The binder, a nanobody, covers a surface of pterin-4-alpha-carbinolamine dehydratase formed by a helix, the loop that follows it and the adjoining strands. The patch mixes aliphatic side chains with polar and charged ones.

Target sequence: MSTLNQAHCEACSAGAPQVSEAELPELLRQIPDWNIEVRDSVMQLEKVFLFKNFKFALAFTNAVGEIAEAEGHHPGLLTEWGKVTVTWWSHSIKGLHRNDFIMAARTDEVAAKAEGRK

Starting binder sequence: EVQLVESGGGLVQPGGSLRLSCAASGRTFSTYVMAWFRQAPGQEREFVAGINGGGDLTLYADSVRGRFTNSRDNSKNTLYLQMNSLRAEDTAVYYCAATRGGIGRGLFDPDGLDYWGQGTLVTVSS

The predicted pose of the binder on its target:
């Protein structure tokens, strides 16, 4: 991933534009297995990560939380036994910003190093 | 598993309109993301439009945005493509395709779609 996983989040005000449909094919190509879901009329990037047990799932959750704090952009994290669902979207624009794709790519990097993946 | 059959193709003049249908058989139609692809002679299949299972997110290739409308009726297990302001370069065999899941990178790549119809020919010619 030559672009997204090396990028840093930018400030995102309420007036910032959402990513365009024209940008989606290339952005999604860089984050394989992430899907766009719609919840409460808000587009969100989502991926499920599977683990051997809760301990490994919780460790991964915390690692994603650390990159979220470092970049100042925060996800939804749902941690269950053996499973973490990670959701990125930008509350200020109620949709998807380039930051969400950047953080999805960074989440994949965290996952690549995580122990206990299924 | 789902079986897909396209219909509605034909010959139309430039500037004209056609509506394509894709009838799906099998269970759980609403769990599939659906796409339209087209293939002109000598070309690879290209993405035209996509739609999520609920029908509330639709995406279009730049070449058709504003002219084509992708929609679905889950009660009838049918996907539609309304094509307006047709141009000669829209001439192609149009395919509907499906896979389970959400809108992801696989929607834009023929290899990411698990189920395909046989296609319906659209010819735009004066």
């Amino acid at each position: 991933m030559s672009t997204l996983n090396q990028a840093h989040c930018e400030a995102c005000s309420a007036g910032a534009p959402q990513v365009s449909e024209a940008e989606l094919p290339e952005l999604l190509r860089q984050i394989p297995d992430w899907n766009i879901e719609v919840r409460d009329s808000v587009m969100q990037l989502e991926k499920v990560f599977l683990f051997k047990n809760f301990k490994f799932a919780l460790a991964f959750t915390n690692a994603v939380g650390e990159i979220a704090e470092a970049e100042g952009h925060h996800p939804g994290l749902l941690t269950e036994w053996g499973k973490v669902t990670v959701t990125w979207w930008s509350h200020s624009i109620k949709g998807l910003h380039r930051n969400d794709f950047i953080m999805a790519a960074r989440t994949d990097e965290v996952a690549a190093k995580a122990e206990g993946r299924k | 598993e789902v079986q897909l059959v396209e219909s509605g193709g034909g010959l139309v003049q430039p500037g004209g309109s056609l509506r394509l249908s894709c009838a799906a058989s099998g269970r759980t139609f609403s769990t599939y993301v659906m796409a339209w692809f087209r293939q002109a002679p000598g070309q690879e299949r290209e993405f035209v439009a996509g739609i999520n299972g609920g029908g509330d997110l639709t995406l279009y290739a730049d070449s058709v945005r504003g002219r084509f409308t992708n929609s679905r009726d889950n009660s009838k297990n049918t996907l539609y493509l309304q094509m307006n302001s047709l141009r000669a370069e829209d001439t192609a065999v149009y395919y509907c395709a499906a896979t389970r899941g959400g809108i992801g990178r696989g929607l834009f790549d023929p290899d990411g779609l698990d189920y395909w119809g046989q296609g319906t020919l659209v010819t735009v010619s004066s």

All structures and binding outcomes here are computer predictions, not measurements. Numbering is sequential along each chain and follows no antibody scheme.

Initially, binder CDR2 residues D56 and L57 lie against the target's strands, while binder L59, Y60 and R65 gather around target E21 on the helix. In CDR3, binder I103 pairs its backbone with target I36, and binder R105 and F108 rest near target L28. Each mutant carries swaps in the binder and is compared with the working design, the best one so far.

The predicted verdict on L59->K is greatly reduced binding. The leucine lies against target E21 and L24, whereas the lysine mutant cannot be placed reliably. Despite the nearby glutamate, a charge probably suits this partly nonpolar spot poorly. L59 stays.

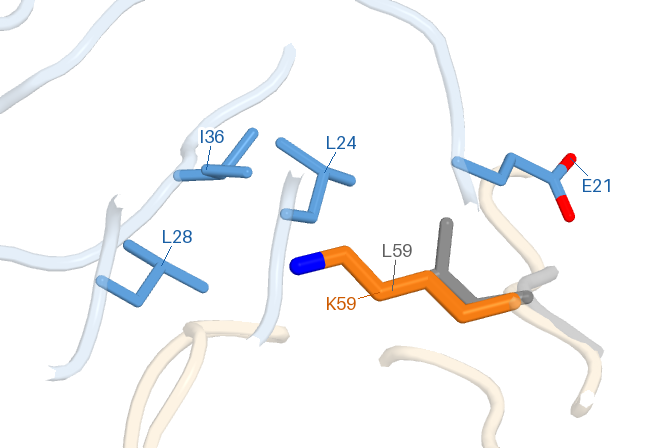
L59->K is laid onto the earlier pose, with the old side chain gray, the new one orange, and target E21, L24, L28 and I36 blue. Dashes in these pictures mark polar contacts in a single prediction; a bond that most other predictions lack is treated as absent in the text.

With R105->G installed, the nanobody is predicted to be a superior binder. Arginine leans on target L28, R29 and P32, while glycine only grazes target L28, P32 and W34. Contacts alone do not explain the gain, which may reflect a freer backbone or less positive charge beside target R29. This becomes the working design.

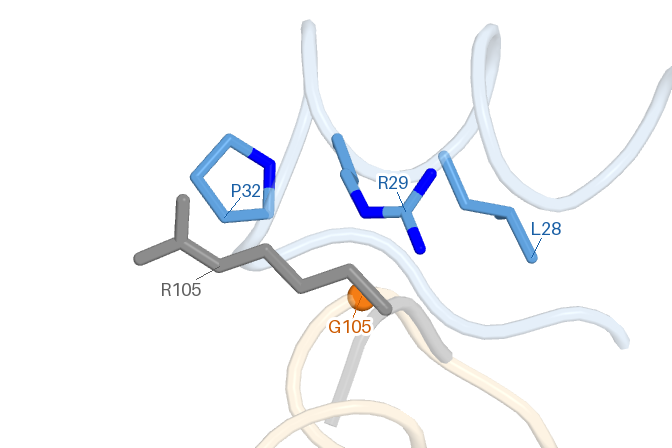
R105->G is shown with target L28, R29 and P32.

For modelled binding, F108->G is very harmful. The ring covers target P25 and L28, and glycine makes no lasting contact, so the helix probably loses useful hydrophobic cover. The swap is dropped.

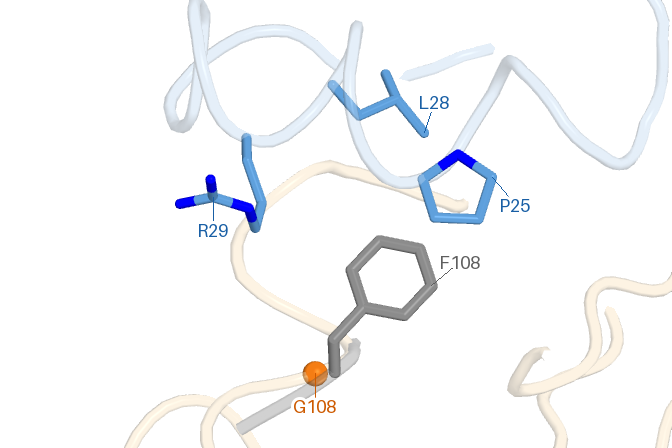
F108->G is shown with target P25, L28 and R29.

Predicted binding with G102->R worsens. Glycine skims target N35, I36 and E37. Arginine lies along target N35 and E37 and forms salt bridges to E37 and E46, but binder D56 loses contact with target V38. The bridges may not repay the cost of desolvating and ordering a long side chain. G102 stays.

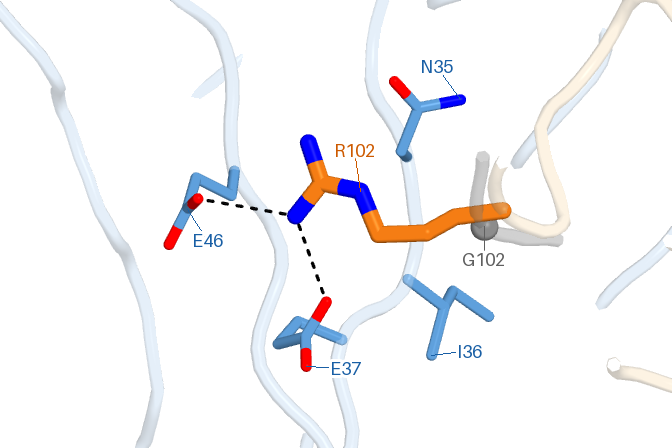
G102->R is shown with target N35, I36, E37 and E46.

Introducing G104->N and G106->K increases predicted affinity. Both glycines touch the target only lightly. Now N104 hydrogen-bonds to target N35, K106 forms a salt bridge with target D33, and binder G105 gains a backbone hydrogen bond with target P32. This polar network appears to outweigh the contacts lost between binder L57 and target M43 and between binder L59 and target E21. Both swaps are carried forward, with their separate contributions unresolved.

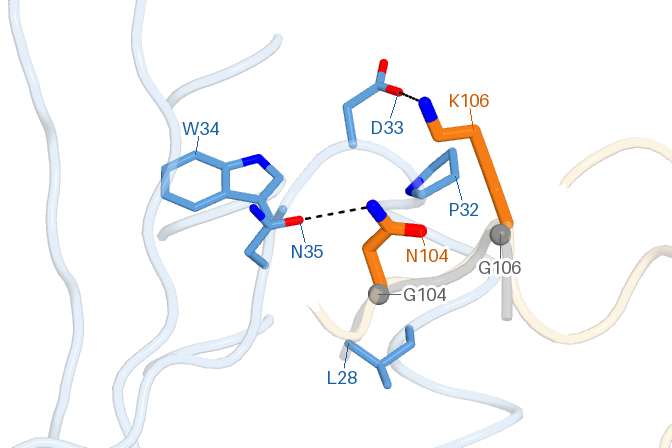
G104->N and G106->K are shown with target L28, P32, D33, W34 and N35.

The computed verdict on N104->D with F108->W is much weaker binding. Aspartate trades the hydrogen bond to target N35 for a like charge near target D33, and binder G105 loses its bond to target P32. Tryptophan keeps the contacts with target P25 and L28 and adds L24, and packing also grows elsewhere. Repulsion is a plausible cause, although the larger ring may share the blame. Neither swap is kept.

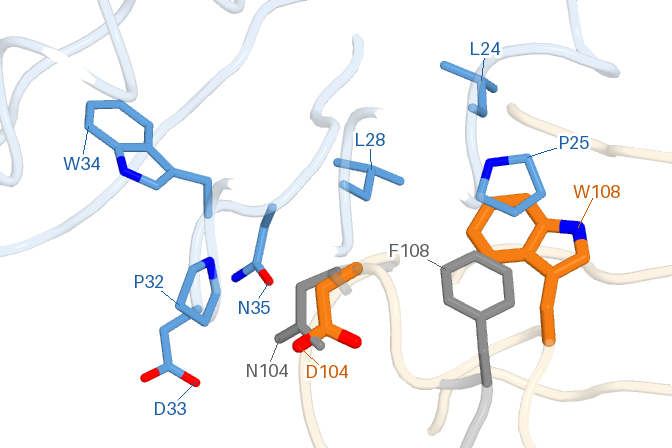
N104->D and F108->W are shown with target L24, P25, L28, P32, D33, W34 and N35.

With N104->V installed, the nanobody is expected to be a far inferior binder. Valine still bonds to target N35, but can do so only through its backbone. The links from binder G105 to target P32 and from binder K106 to target D33 both disappear, suggesting that asparagine supports a loop shape that the beta-branched valine does not. N104 stays.

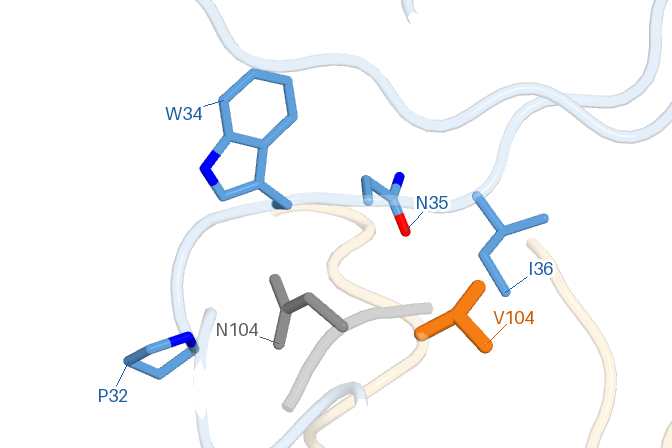
N104->V is shown with target P32, W34, N35 and I36.

For predicted binding, G54->K with F108->M is beneficial. Lysine hydrogen-bonds to the backbone of target V38, where glycine had no stable contact. Methionine meets target P25 and R29, whereas phenylalanine met P25 and L28. Binder L59 also settles against target P25 and L28, and binder K106 against target P32. The flexible methionine may leave L59 more room, but neither swap is tested alone. Both join the working design.

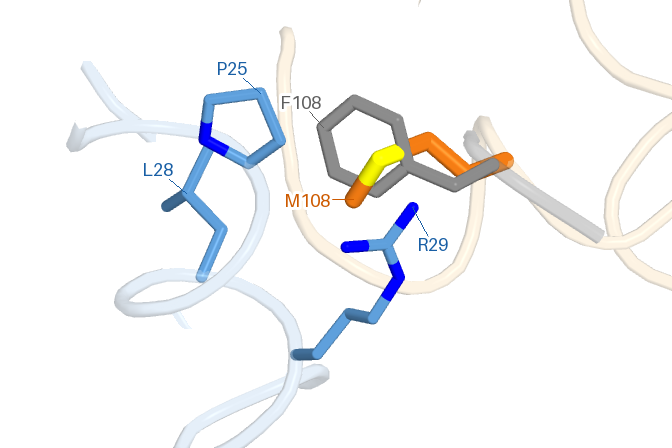
F108->M is shown with target P25, L28 and R29.

Computed binding with G102->R, in this new background, roughly holds. Where glycine brushes target N35, arginine again contacts N35 and bridges to target E37 and E46, but it also approaches the positive target R39. Binder L59, N104 and K106 lose packing against target P25, N35 and D33, respectively. Gains and losses seem to cancel, and the swap is not kept.

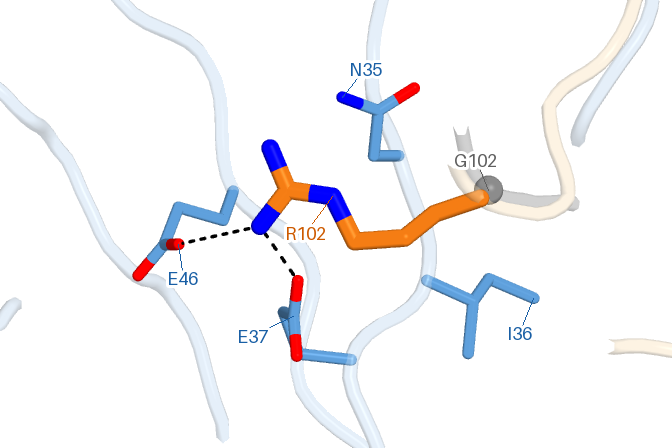
G102->R is shown with target N35, I36, E37 and E46.

Introducing N104->Q and G105->V sharply decreases predicted affinity. Glutamine keeps a hydrogen bond to target N35 but no longer nestles against it. Valine touches target L28, R29 and P32 but lacks glycine's backbone bond to P32. Binder L59 leaves target P25 and L28, and the framework contacts with target E21 rearrange. A side chain at 105 may wedge CDR3 out of position, consistent with the arginine result, though glutamine may contribute. Both are dropped.

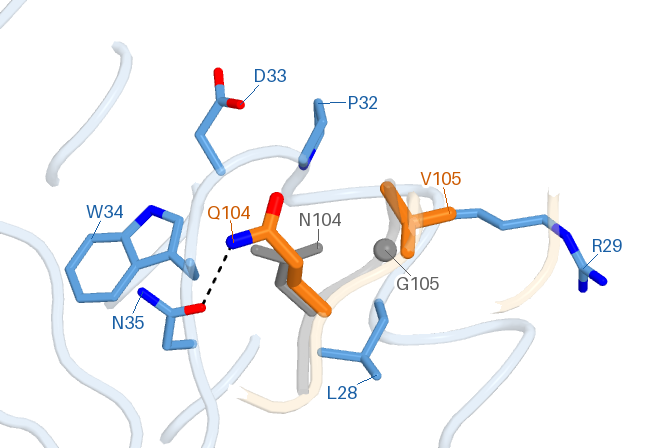
N104->Q and G105->V are shown with target L28, R29, P32, D33, W34 and N35.

The modelled verdict on N52->Q with K54->R is reduced binding. Position 52 goes from no persistent contact to glancing ones with target I36, E37 and V38, while arginine fails to reproduce lysine's bond to the V38 backbone. Packing of binder L57 against target V38 and of binder K106 against target D33 also lapses. The faint new contacts probably cannot offset these losses, and the working design is unchanged.

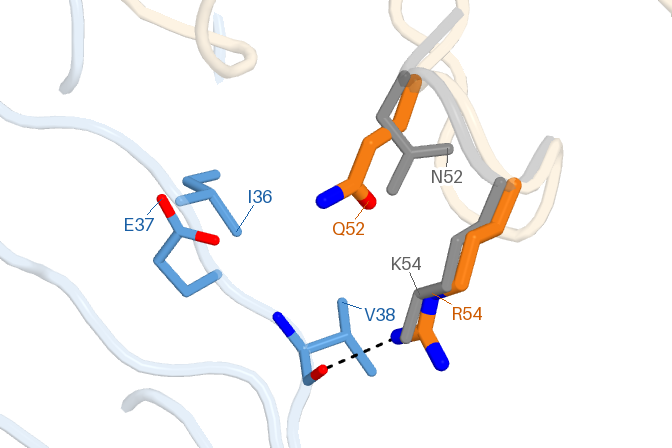
N52->Q and K54->R are shown with target I36, E37 and V38.

With I103->F installed, the nanobody is predicted to be a better binder. In the working design, isoleucine holds target I36 through a backbone hydrogen bond. Phenylalanine keeps that bond and also presses against I36, plausibly burying more nonpolar surface. Binder L57 regains target M43, while binder N104 fits less closely against target N35. The swap is carried forward.

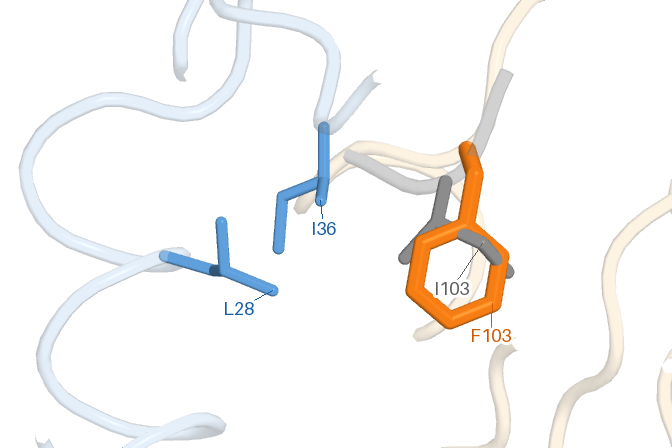
I103->F is shown with target L28 and I36.

For computed binding, L59->R with F103->I is severely harmful. Leucine contacts target L24, P25 and L28 and phenylalanine contacts target I36, but the mutant has no dependable pose. Since earlier designs dock with isoleucine at 103, the charge at 59 is the likelier main cause, as with lysine. Neither swap is kept.

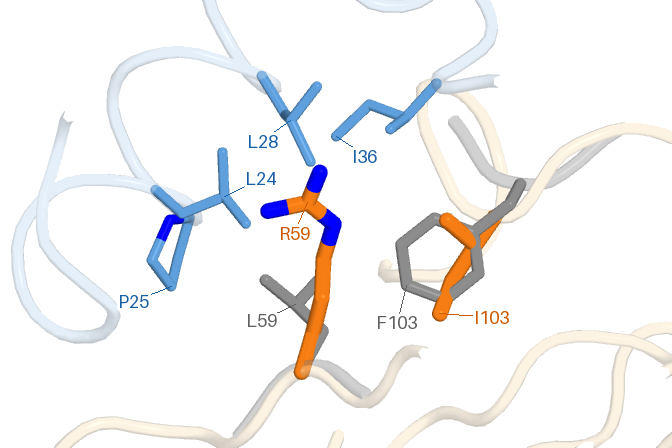
L59->R and F103->I are laid onto the earlier pose, with target L24, P25, L28 and I36.

Predicted binding with T99->K is about the same. Neither side chain engages the target consistently, which probably explains the indifference. T99 stays.

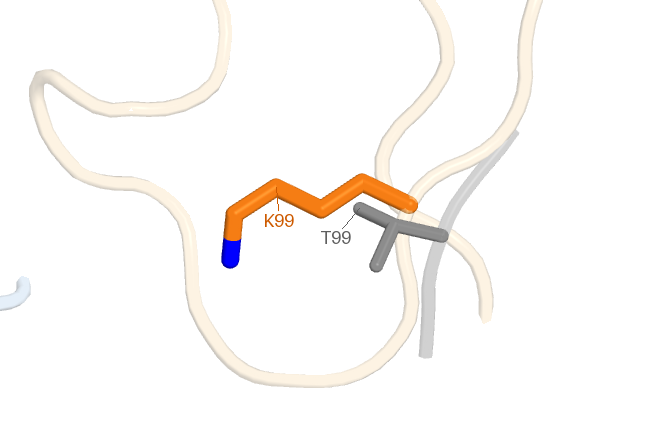
T99->K is shown with no target residue near enough to draw.

Introducing F103->A and G105->M greatly decreases expected affinity. The backbone bonds to target I36 and P32 vanish, and neither new residue keeps hold of the target. The pose shifts, separating binder L57 from target V38 and binder L59 from target P25 and L28. Loss of the ring, added bulk at 105 or both may unseat CDR3. Both swaps are dropped.

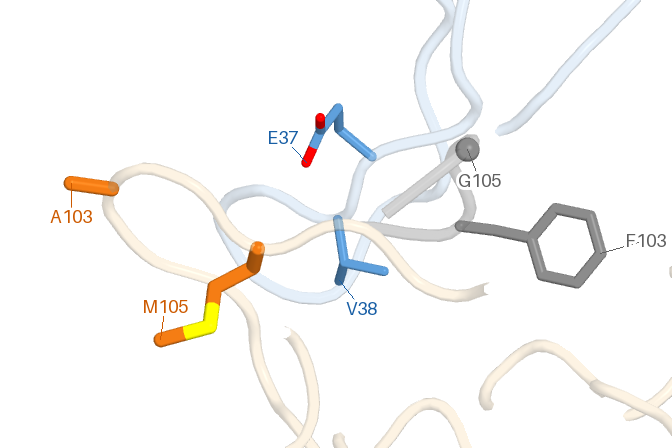
F103->A and G105->M are shown with target E37 and V38, the old binder laid onto the new pose.

The best design carries G54->K, I103->F, G104->N, R105->G, G106->K and F108->M. It is predicted to bind far better than the start, with a confidently modelled interface.

Final binder sequence: EVQLVESGGGLVQPGGSLRLSCAASGRTFSTYVMAWFRQAPGQEREFVAGINGKGDLTLYADSVRGRFTNSRDNSKNTLYLQMNSLRAEDTAVYYCAATRGGFNGKLMDPDGLDYWGQGTLVTVSS

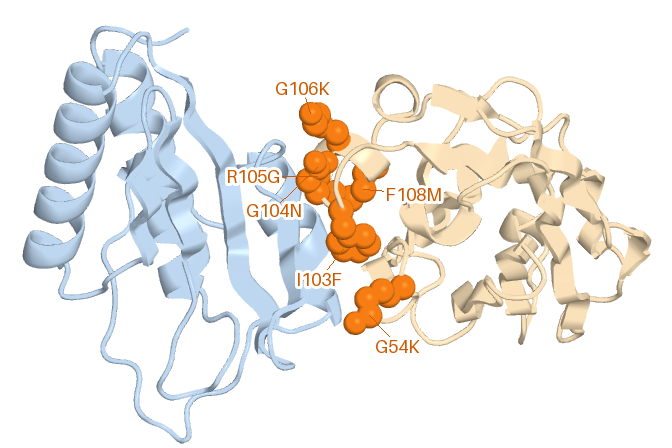
The final complex shows the target in pale blue, the binder in pale orange and the side chains that differ from the start as orange spheres.

The predictions favor a binder that combines hydrophobic cover with a closely fitted polar loop. Binder L59 and M108 cover the target helix, with binder R65 at target E21 and A22, while binder L57 and the aromatic F103 cover the strands around target I36. Along CDR3, they favor backbone hydrogen bonds from F103 to target I36 and from G105 to target P32, a short neutral amide at 104 for target N35, and a positive charge at 106 for target D33. The case for binder K54 is less certain, since it arrives with M108 and is not among the final design's main contacts.

The predictions disfavor a positive charge at binder position 59, glycine at 108, valine at 104 and bulk at 105. On the evidence of paired swaps only, they also disfavor an acid at 104 and a small side chain at 103. Extra salt bridges from position 102 bring no predicted gain, so new contacts are best weighed against those they displace.